The target is a HIT family protein from Pseudomonadota.

Target sequence: MIIIDAQEPDYPGFCRVIWRDHVREMSDLTADEQQRLMALVFTVERALRSHFTPDKINLASFGNQVPHLHWHVIPRFTQDRHFPNPVWATASRDEGYRPRVTSEELRDLINSFME

Starting binder: PPELLFKPEDLAEVIEREMREEGRITGFQALLLYILKEKNPELYRIAVAAVEREERRFRRRRR

A model of the two together, with the target as the first chain:
Amino acid sequence: MIIIDAQEPDYPGFCRVIWRDHVREMSDLTADEQQRLMALVFTVERALRSHFTPDKINLASFGNQVPHLHWHVIPRFTQDRHFPNPVWATASRDEGYRPRVTSEELRDLINSFME
Amino acid sequence: PPELLFKPEDLAEVIEREMREEGRITGFQALLLYILKEKNPELYRIAVAAVEREERRFRRRRR
């Protein structure tokens, strides 16, 4: 499994968790594989919650552009650029709240929650 | 263990490594290429060239 920093300017801490073998849908995975993937997604969620104290975490698995199984993990704030809308919708404001974090800090944060 | 690919160079390295083993672009590599194209178009073009080179190598080995 792979974790990336999405590096979206409006959403510091936005990560993607990517299944390595080509699989399109969660139900194409075995029950054990599903549990391992979601455990990692929840580890990333816990790490982001601990550091950012967001108003909400958004979890989503789309794949319309590239149909390879992956999850988005997005810290959301009531004053972020799109709140209460999805981050792919029309922006709610010209400038949103975006806490500062570097990719290196984010990597160290997530690593600290890995066993 | 999960790999943390937090720089565009990390994405390109994984794409090239996987391509050397598979000889074909997979959905995983396609996703990484799509992300790389958004984040670093120059490095994306280099990665695509590497993918095409490895595809040609694999075609020549099939008999």

Every structure and every effect on binding described here comes from computation, not from experiment.

## Round 1

What does E3Y/F6Y/L11F do to the starting binder, our first reference?

Result: Predicted affinity is essentially unchanged, and the reference stays. Y3 loses the backbone hydrogen bonds to target M1 and I3 and the salt bridge to target R20. Y6 leaves the hydrophobic patch around target L106 and I110 to pair with the backbone of target I3 and D5. Binder L5 now reaches target L106 and F11 rests against target I4, so gains may offset losses.

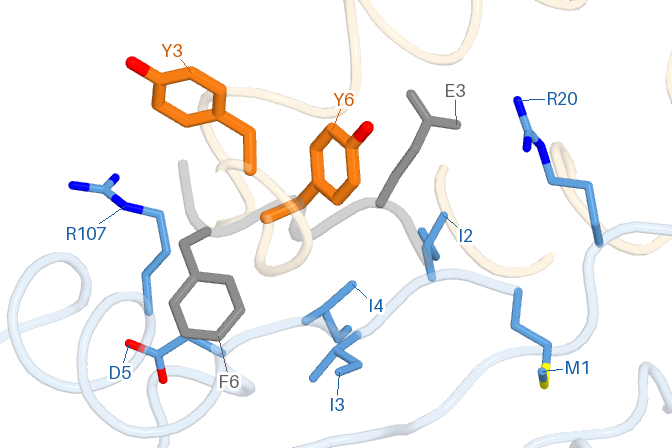
F6Y and E3Y near target M1, I3, D5 and R20, with old side chains gray, new ones orange and target residues blue. Only one of the repeated predictions is pictured each time, with dashes for its possible hydrogen bonds; some don't hold up in repeat predictions, and the text doesn't count them.

## Round 2

How does the binder fare with L5M/F6R?

Result: It is predicted to bind far worse, and no reliable pose emerges. In the reference, F6 lies among target I3, L106 and I110, beside target R107. Arginine would bring a positive charge into that greasy patch next to another arginine, a plausible cost, though L5M may contribute.

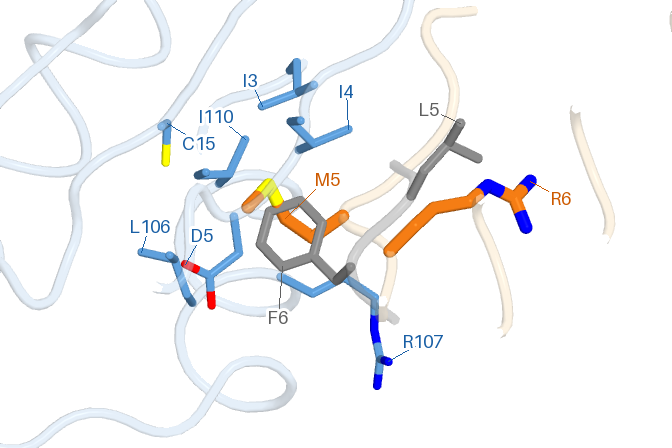
F6R and L5M beside target I3, L106, R107 and I110.

## Round 3

What follows from F6S/I35L?

Result: Predicted affinity is much lower, with the binder's placement uncertain. Serine is probably too small and polar to cover the patch that F6 occupies. The accompanying replacement reshapes the side chain resting on target I4, and the two effects cannot be separated.

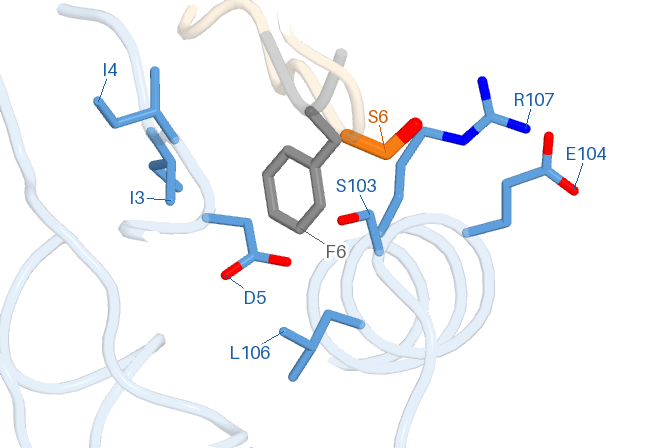
F6S with target I3, S103, L106 and R107.

## Round 4

Does L4W/L31N change predicted binding?

Result: The pair is predicted to impair binding severely, leaving no trustworthy pose. Both leucines meet hydrophobic surfaces in the reference: L4 at target I3, I110 and M114, and L31 at target I18 and V66. Tryptophan may crowd the first site, while asparagine offers little nonpolar surface to the second.

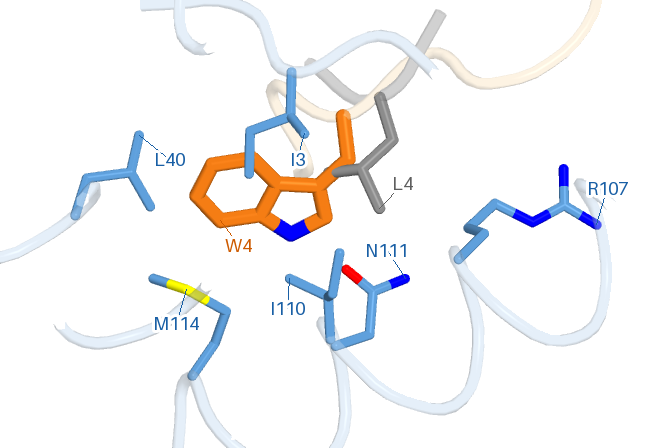
L4W near target I3, R107, I110 and M114.

## Round 5

What is the effect of R17I/L31Y/Y34M?

Result: The variant is predicted to bind far worse and cannot be placed with confidence. R17I removes a positive charge near target R20. Any relief is apparently outweighed, perhaps by disturbing the fit of L31 against target I18 and H70, or of Y34 against target Q65 and V66.

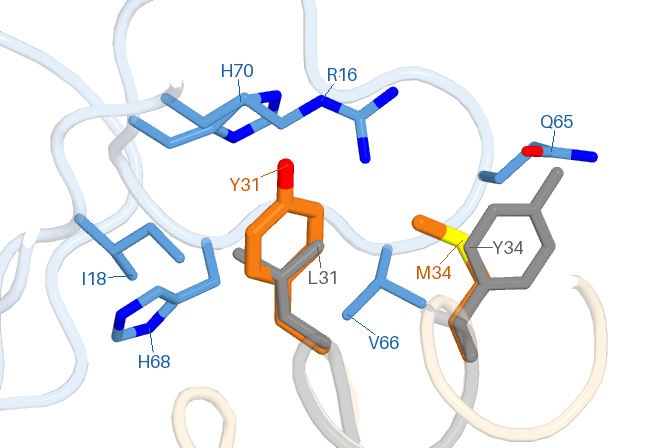
L31Y and Y34M facing target I18, Q65, V66 and H70.

## Round 6

How does L4H/L5Q/A30G compare with the reference?

Result: Predicted affinity falls sharply, and the pose is unresolved. More polar side chains replace the leucines that cover target I2, I3 and I110, probably weakening the hold of the binder's N-terminal loop. A30 only grazes target V66, but glycine could loosen the binder's second helix.

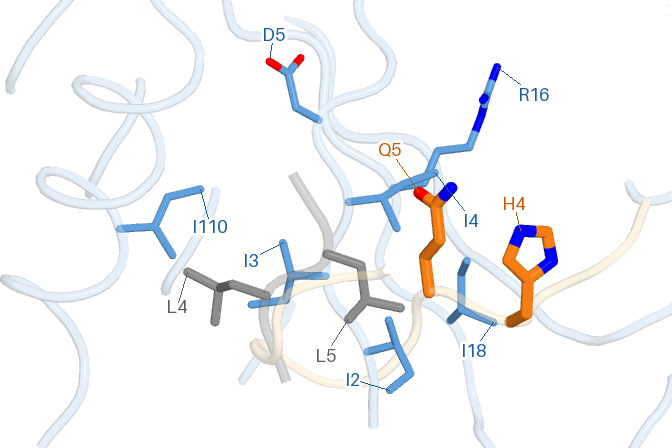
L4H and L5Q laid onto the earlier design's pose, near target I2, I3 and I110.

## Round 7

What happens with L31F/Y34P/K39P?

Result: Binding is predicted to be greatly impaired, with no dependable pose. Proline lacks a backbone amide hydrogen, so the two introduced here may distort the second helix. They also remove the side chains that meet target Q65 and V66 and hydrogen-bond to target A6 and Q7. The part played by F31 is unknown.

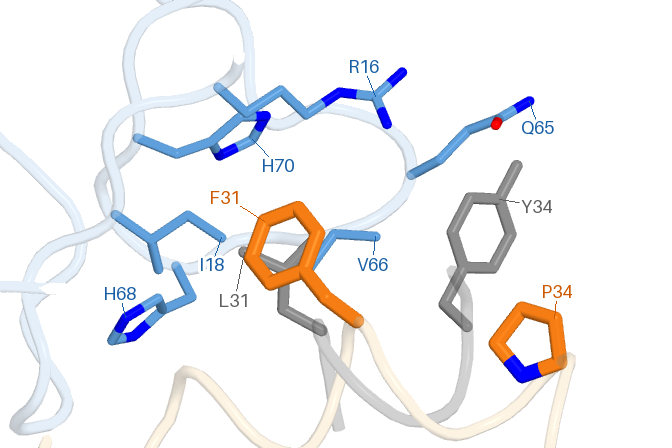
L31F and Y34P beside target I18, Q65, V66 and H68.

## Round 8

Where does G27P/Y34W/I35L leave the design?

Result: It is predicted to bind worse. P27 settles against target H22 and L35 reaches target R16, but W34 loses target V66, and the unchanged L31 loses target H68. The added contacts seem not to repay a poorer fit along this target loop.

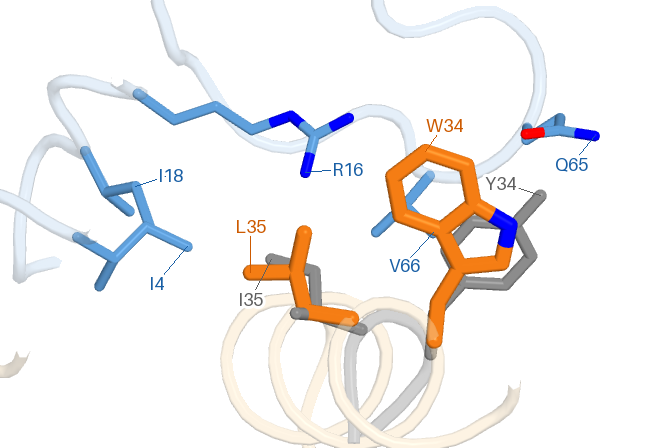
Y34W and I35L with target I4, R16, Q65 and V66.

## Round 9

What comes of L31W/I35M?

Result: Predicted affinity is lower, so the starting binder remains the reference. W31 hydrogen-bonds to target H70 and reaches target R16 but gives up target H68, while M35 extends to target A6. These mostly favorable-looking contacts do not readily explain the decline.

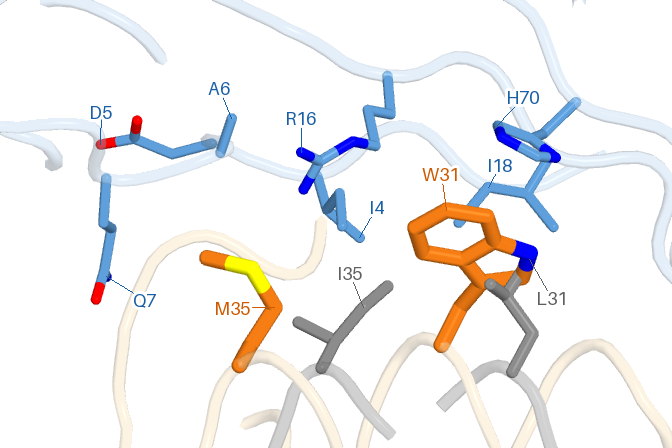
L31W and I35M near target I4, A6, R16 and H70.

## Round 10

How does F6Y/E18H affect the design?

Result: It is predicted to improve binding and becomes the reference. The pose shifts: Y6 lies against target I2 and pairs with the backbone of target I3 and D5, while binder L5 takes over the patch at target I3, L106 and R107. H18 loses the salt bridge to target R20. Y6 made the same contacts in round 1 without a net gain, so neither replacement earns sole credit.

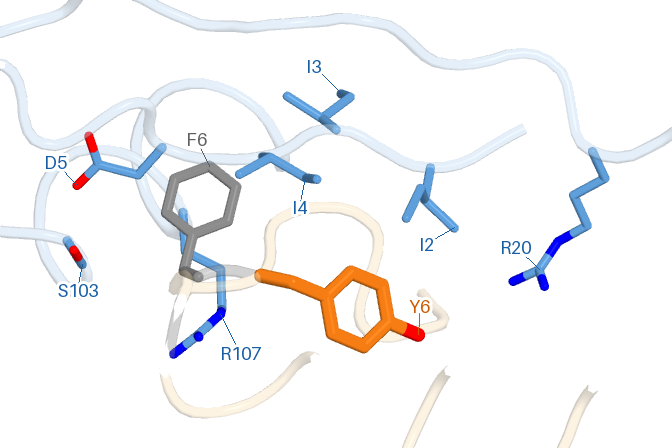
F6Y alongside target I2, I3, D5 and R107.

## Round 11

What does L4E/F28M/A50V do?

Result: Predicted binding holds level, and the replacements are not kept. E4 preserves the main-chain hydrogen bond to target I3, which needs no particular side chain. M28 meets target I2, I18, R20 and H68 just as phenylalanine did, and position 50 makes no lasting target contact.

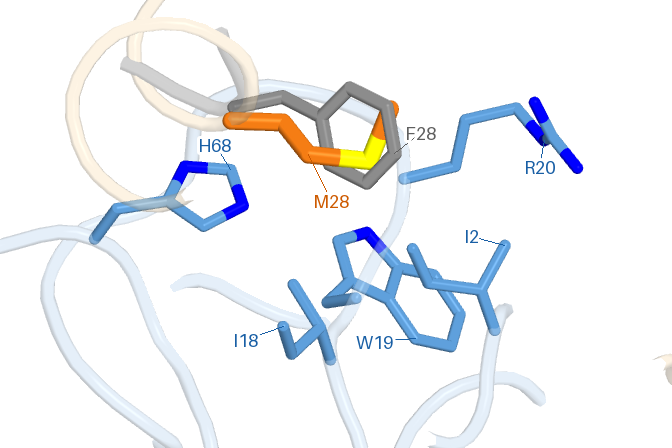
F28M among target I2, I18, R20 and H68.

## Round 12

How does the design respond to Y6F/I35K/K39W?

Result: It is predicted to bind worse. The pose shifts, with F6 back on target L106 and I110. K35 hydrogen-bonds to the backbone of target A6 but brings positive charge near target R16. W39 forfeits the salt bridge to target E8 and the hydrogen bonds to target A6 and Q7. Any of these changes could contribute.

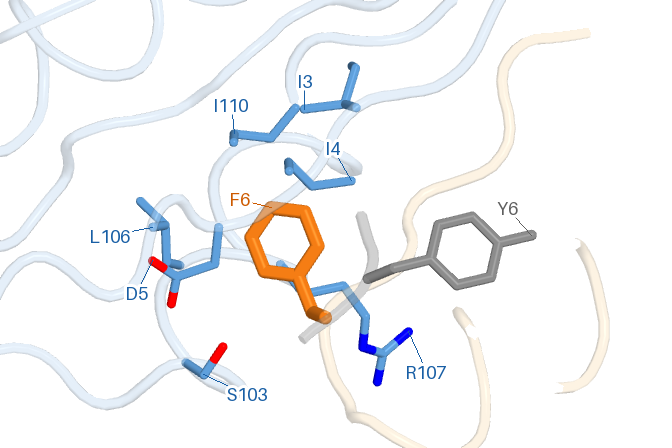
Y6F beside target I3, S103, L106 and I110.

## Round 13

What is predicted for P1R/L5Q/K39R?

Result: Predicted affinity is far lower, and no clear pose is found. L5 now fills the patch at target I3 and L106, so a polar glutamine there is a likely cause. The arginines, one at the binder's tip and one replacing the partner of target E8, cannot be ruled out.

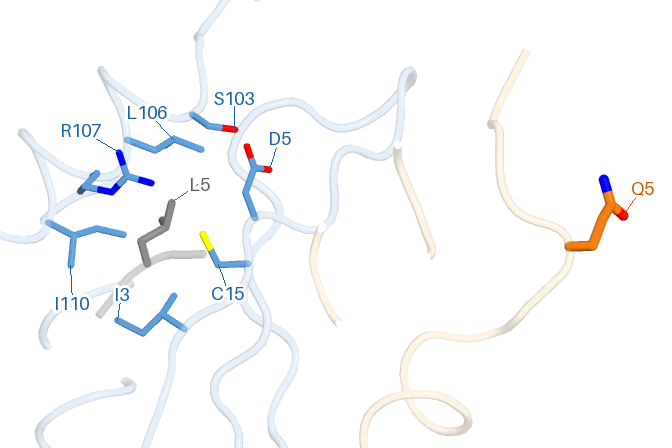
L5Q laid onto the earlier design's pose, near target I3, L106 and R107.

## Round 14

Does K7Y/Y34W/I35D make a difference?

Result: The set is predicted to impair binding heavily, leaving the pose in doubt. K7Y removes the charge that pairs with target E104, and Y34W enlarges the ring at target Q65 and V66. Aspartate at 35, a poor helix former, would lie near the nonpolar target I4 and I18. The cost may be shared.

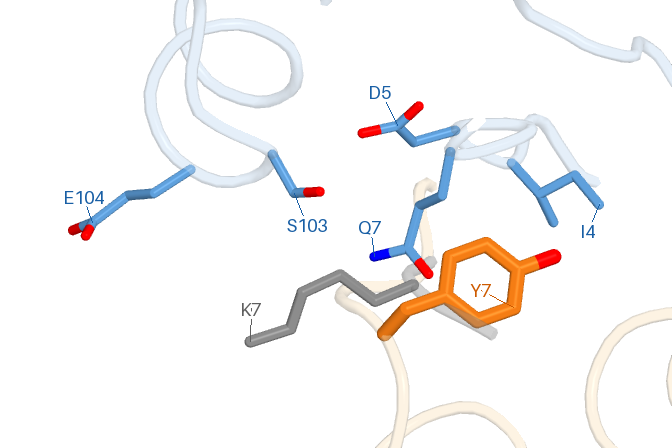
K7Y near target Q7, S103 and E104.

## Round 15

What happens with L4Q/P8L/A50V?

Result: Predicted affinity is higher, and all three pass into the reference. Q4 retains the backbone pairing with target I3. L8 keeps contact with target Q7 and adds a hydrogen bond through its backbone, plausibly using the amide hydrogen that proline lacks. V50 still has no steady target partner. This suggests a role for P8L, although it is not tested alone.

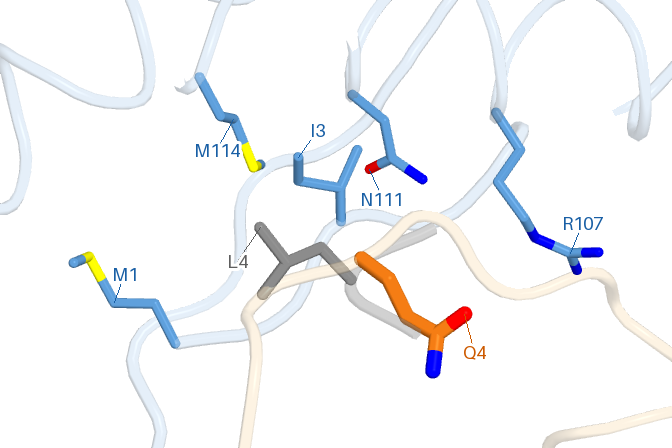
L4Q with target M1, I3, R107 and M114.

## Round 16

How does E22R/I25D/F28M compare with the reference?

Result: It is predicted to bind better and is carried forward. R22 turns a like-charge encounter with target D21 into a salt bridge and leans on target R20. D25 gains a hydrogen bond to the backbone of target H22, despite its own proximity to the acidic target D21. M28 preserves the earlier contacts, as in round 11, so the gain probably arises in the binder loop.

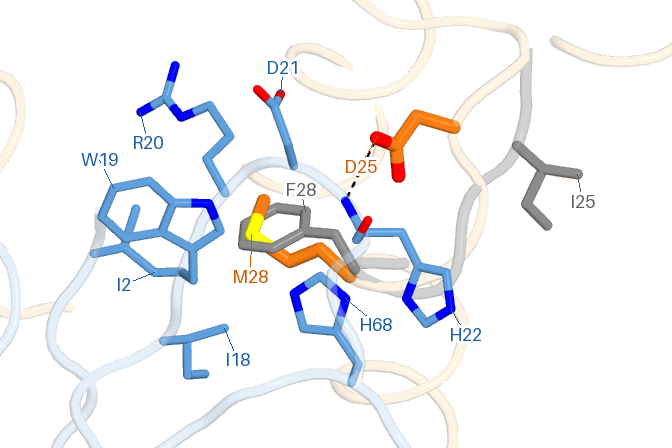
F28M and I25D near target I18, R20, D21, H22 and H68.

## Round 17

What follows from L31Y/L32I?

Result: Predicted affinity is much lower, and the reference stands. Y31 hydrogen-bonds to target R16 and H70 but loses target H68, while I32 only brushes target I2, where leucine sat firmly. The new polar bonds apparently cannot replace the fit of the leucines.

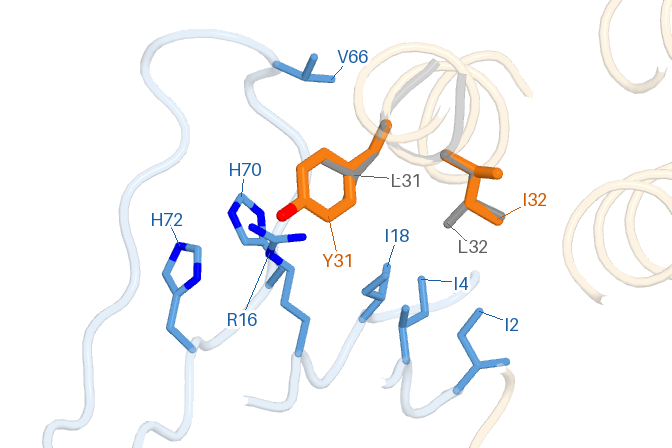
L31Y and L32I beside target I2, R16, I18 and H70.

## Round 18

What is the effect of E3D/L31Y/L32I?

Result: This variant is predicted to bind far worse than the reference. The shorter D3 keeps target M1 and L40 but loses target M114, and I32 again barely reaches target I2. Y31 retains target H68 this time, so losing that contact cannot be the whole explanation for this pair.

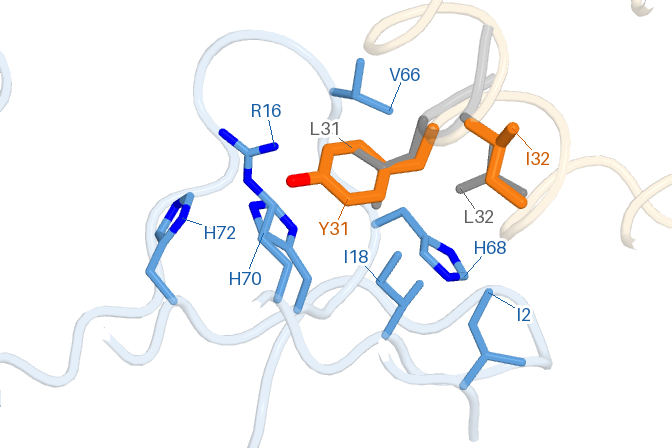
L31Y and L32I with target I2, R16, H68 and H70.

## The resulting design

The best design is the reference from round 16, predicted to bind far better than the start. It carries L4Q/F6Y/P8L/E18H/E22R/I25D/F28M/A50V.

Final binder: PPEQLYKLEDLAEVIERHMRERGRDTGMQALLLYILKEKNPELYRIAVAVVEREERRFRRRRR

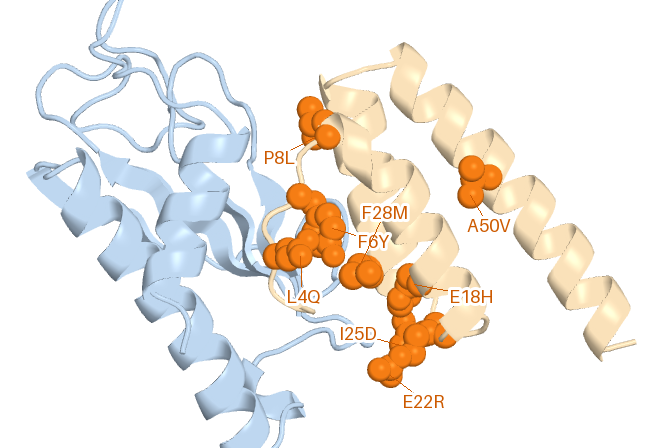
The whole final complex, with the target pale blue, the binder pale orange and side chains that differ from the start as orange spheres.

## What the predictions favor

Because replacements always came in groups, these preferences are inferences. The predictions favor an N-terminal binder loop that pairs with the backbone of target I3 and D5, here through Q4 and Y6, and puts a hydrophobic side chain on the patch at target I3 and L106. F6 fills that patch at first and L5 does so later. Once the loop has shifted, position 4 accepts polar residues, and leucine at 8 allows a backbone hydrogen bond to target Q7.

On the second helix, they favor phenylalanine or methionine at 28 and leucines at 31 and 32, covering target I2, I18, V66 and H68, with Y34 against target Q65 and V66. Complementary charges surround these contacts: binder K7 with target E104, D10 with target R107, E21 with target R20, R22 with target D21, and K39 with target E8.

The predictions argue against polar residues at the loop's hydrophobic anchor, charges at 35 and prolines in the second helix. Every variant replacing L31 or I35 is also predicted to bind worse, even when it adds hydrogen bonds.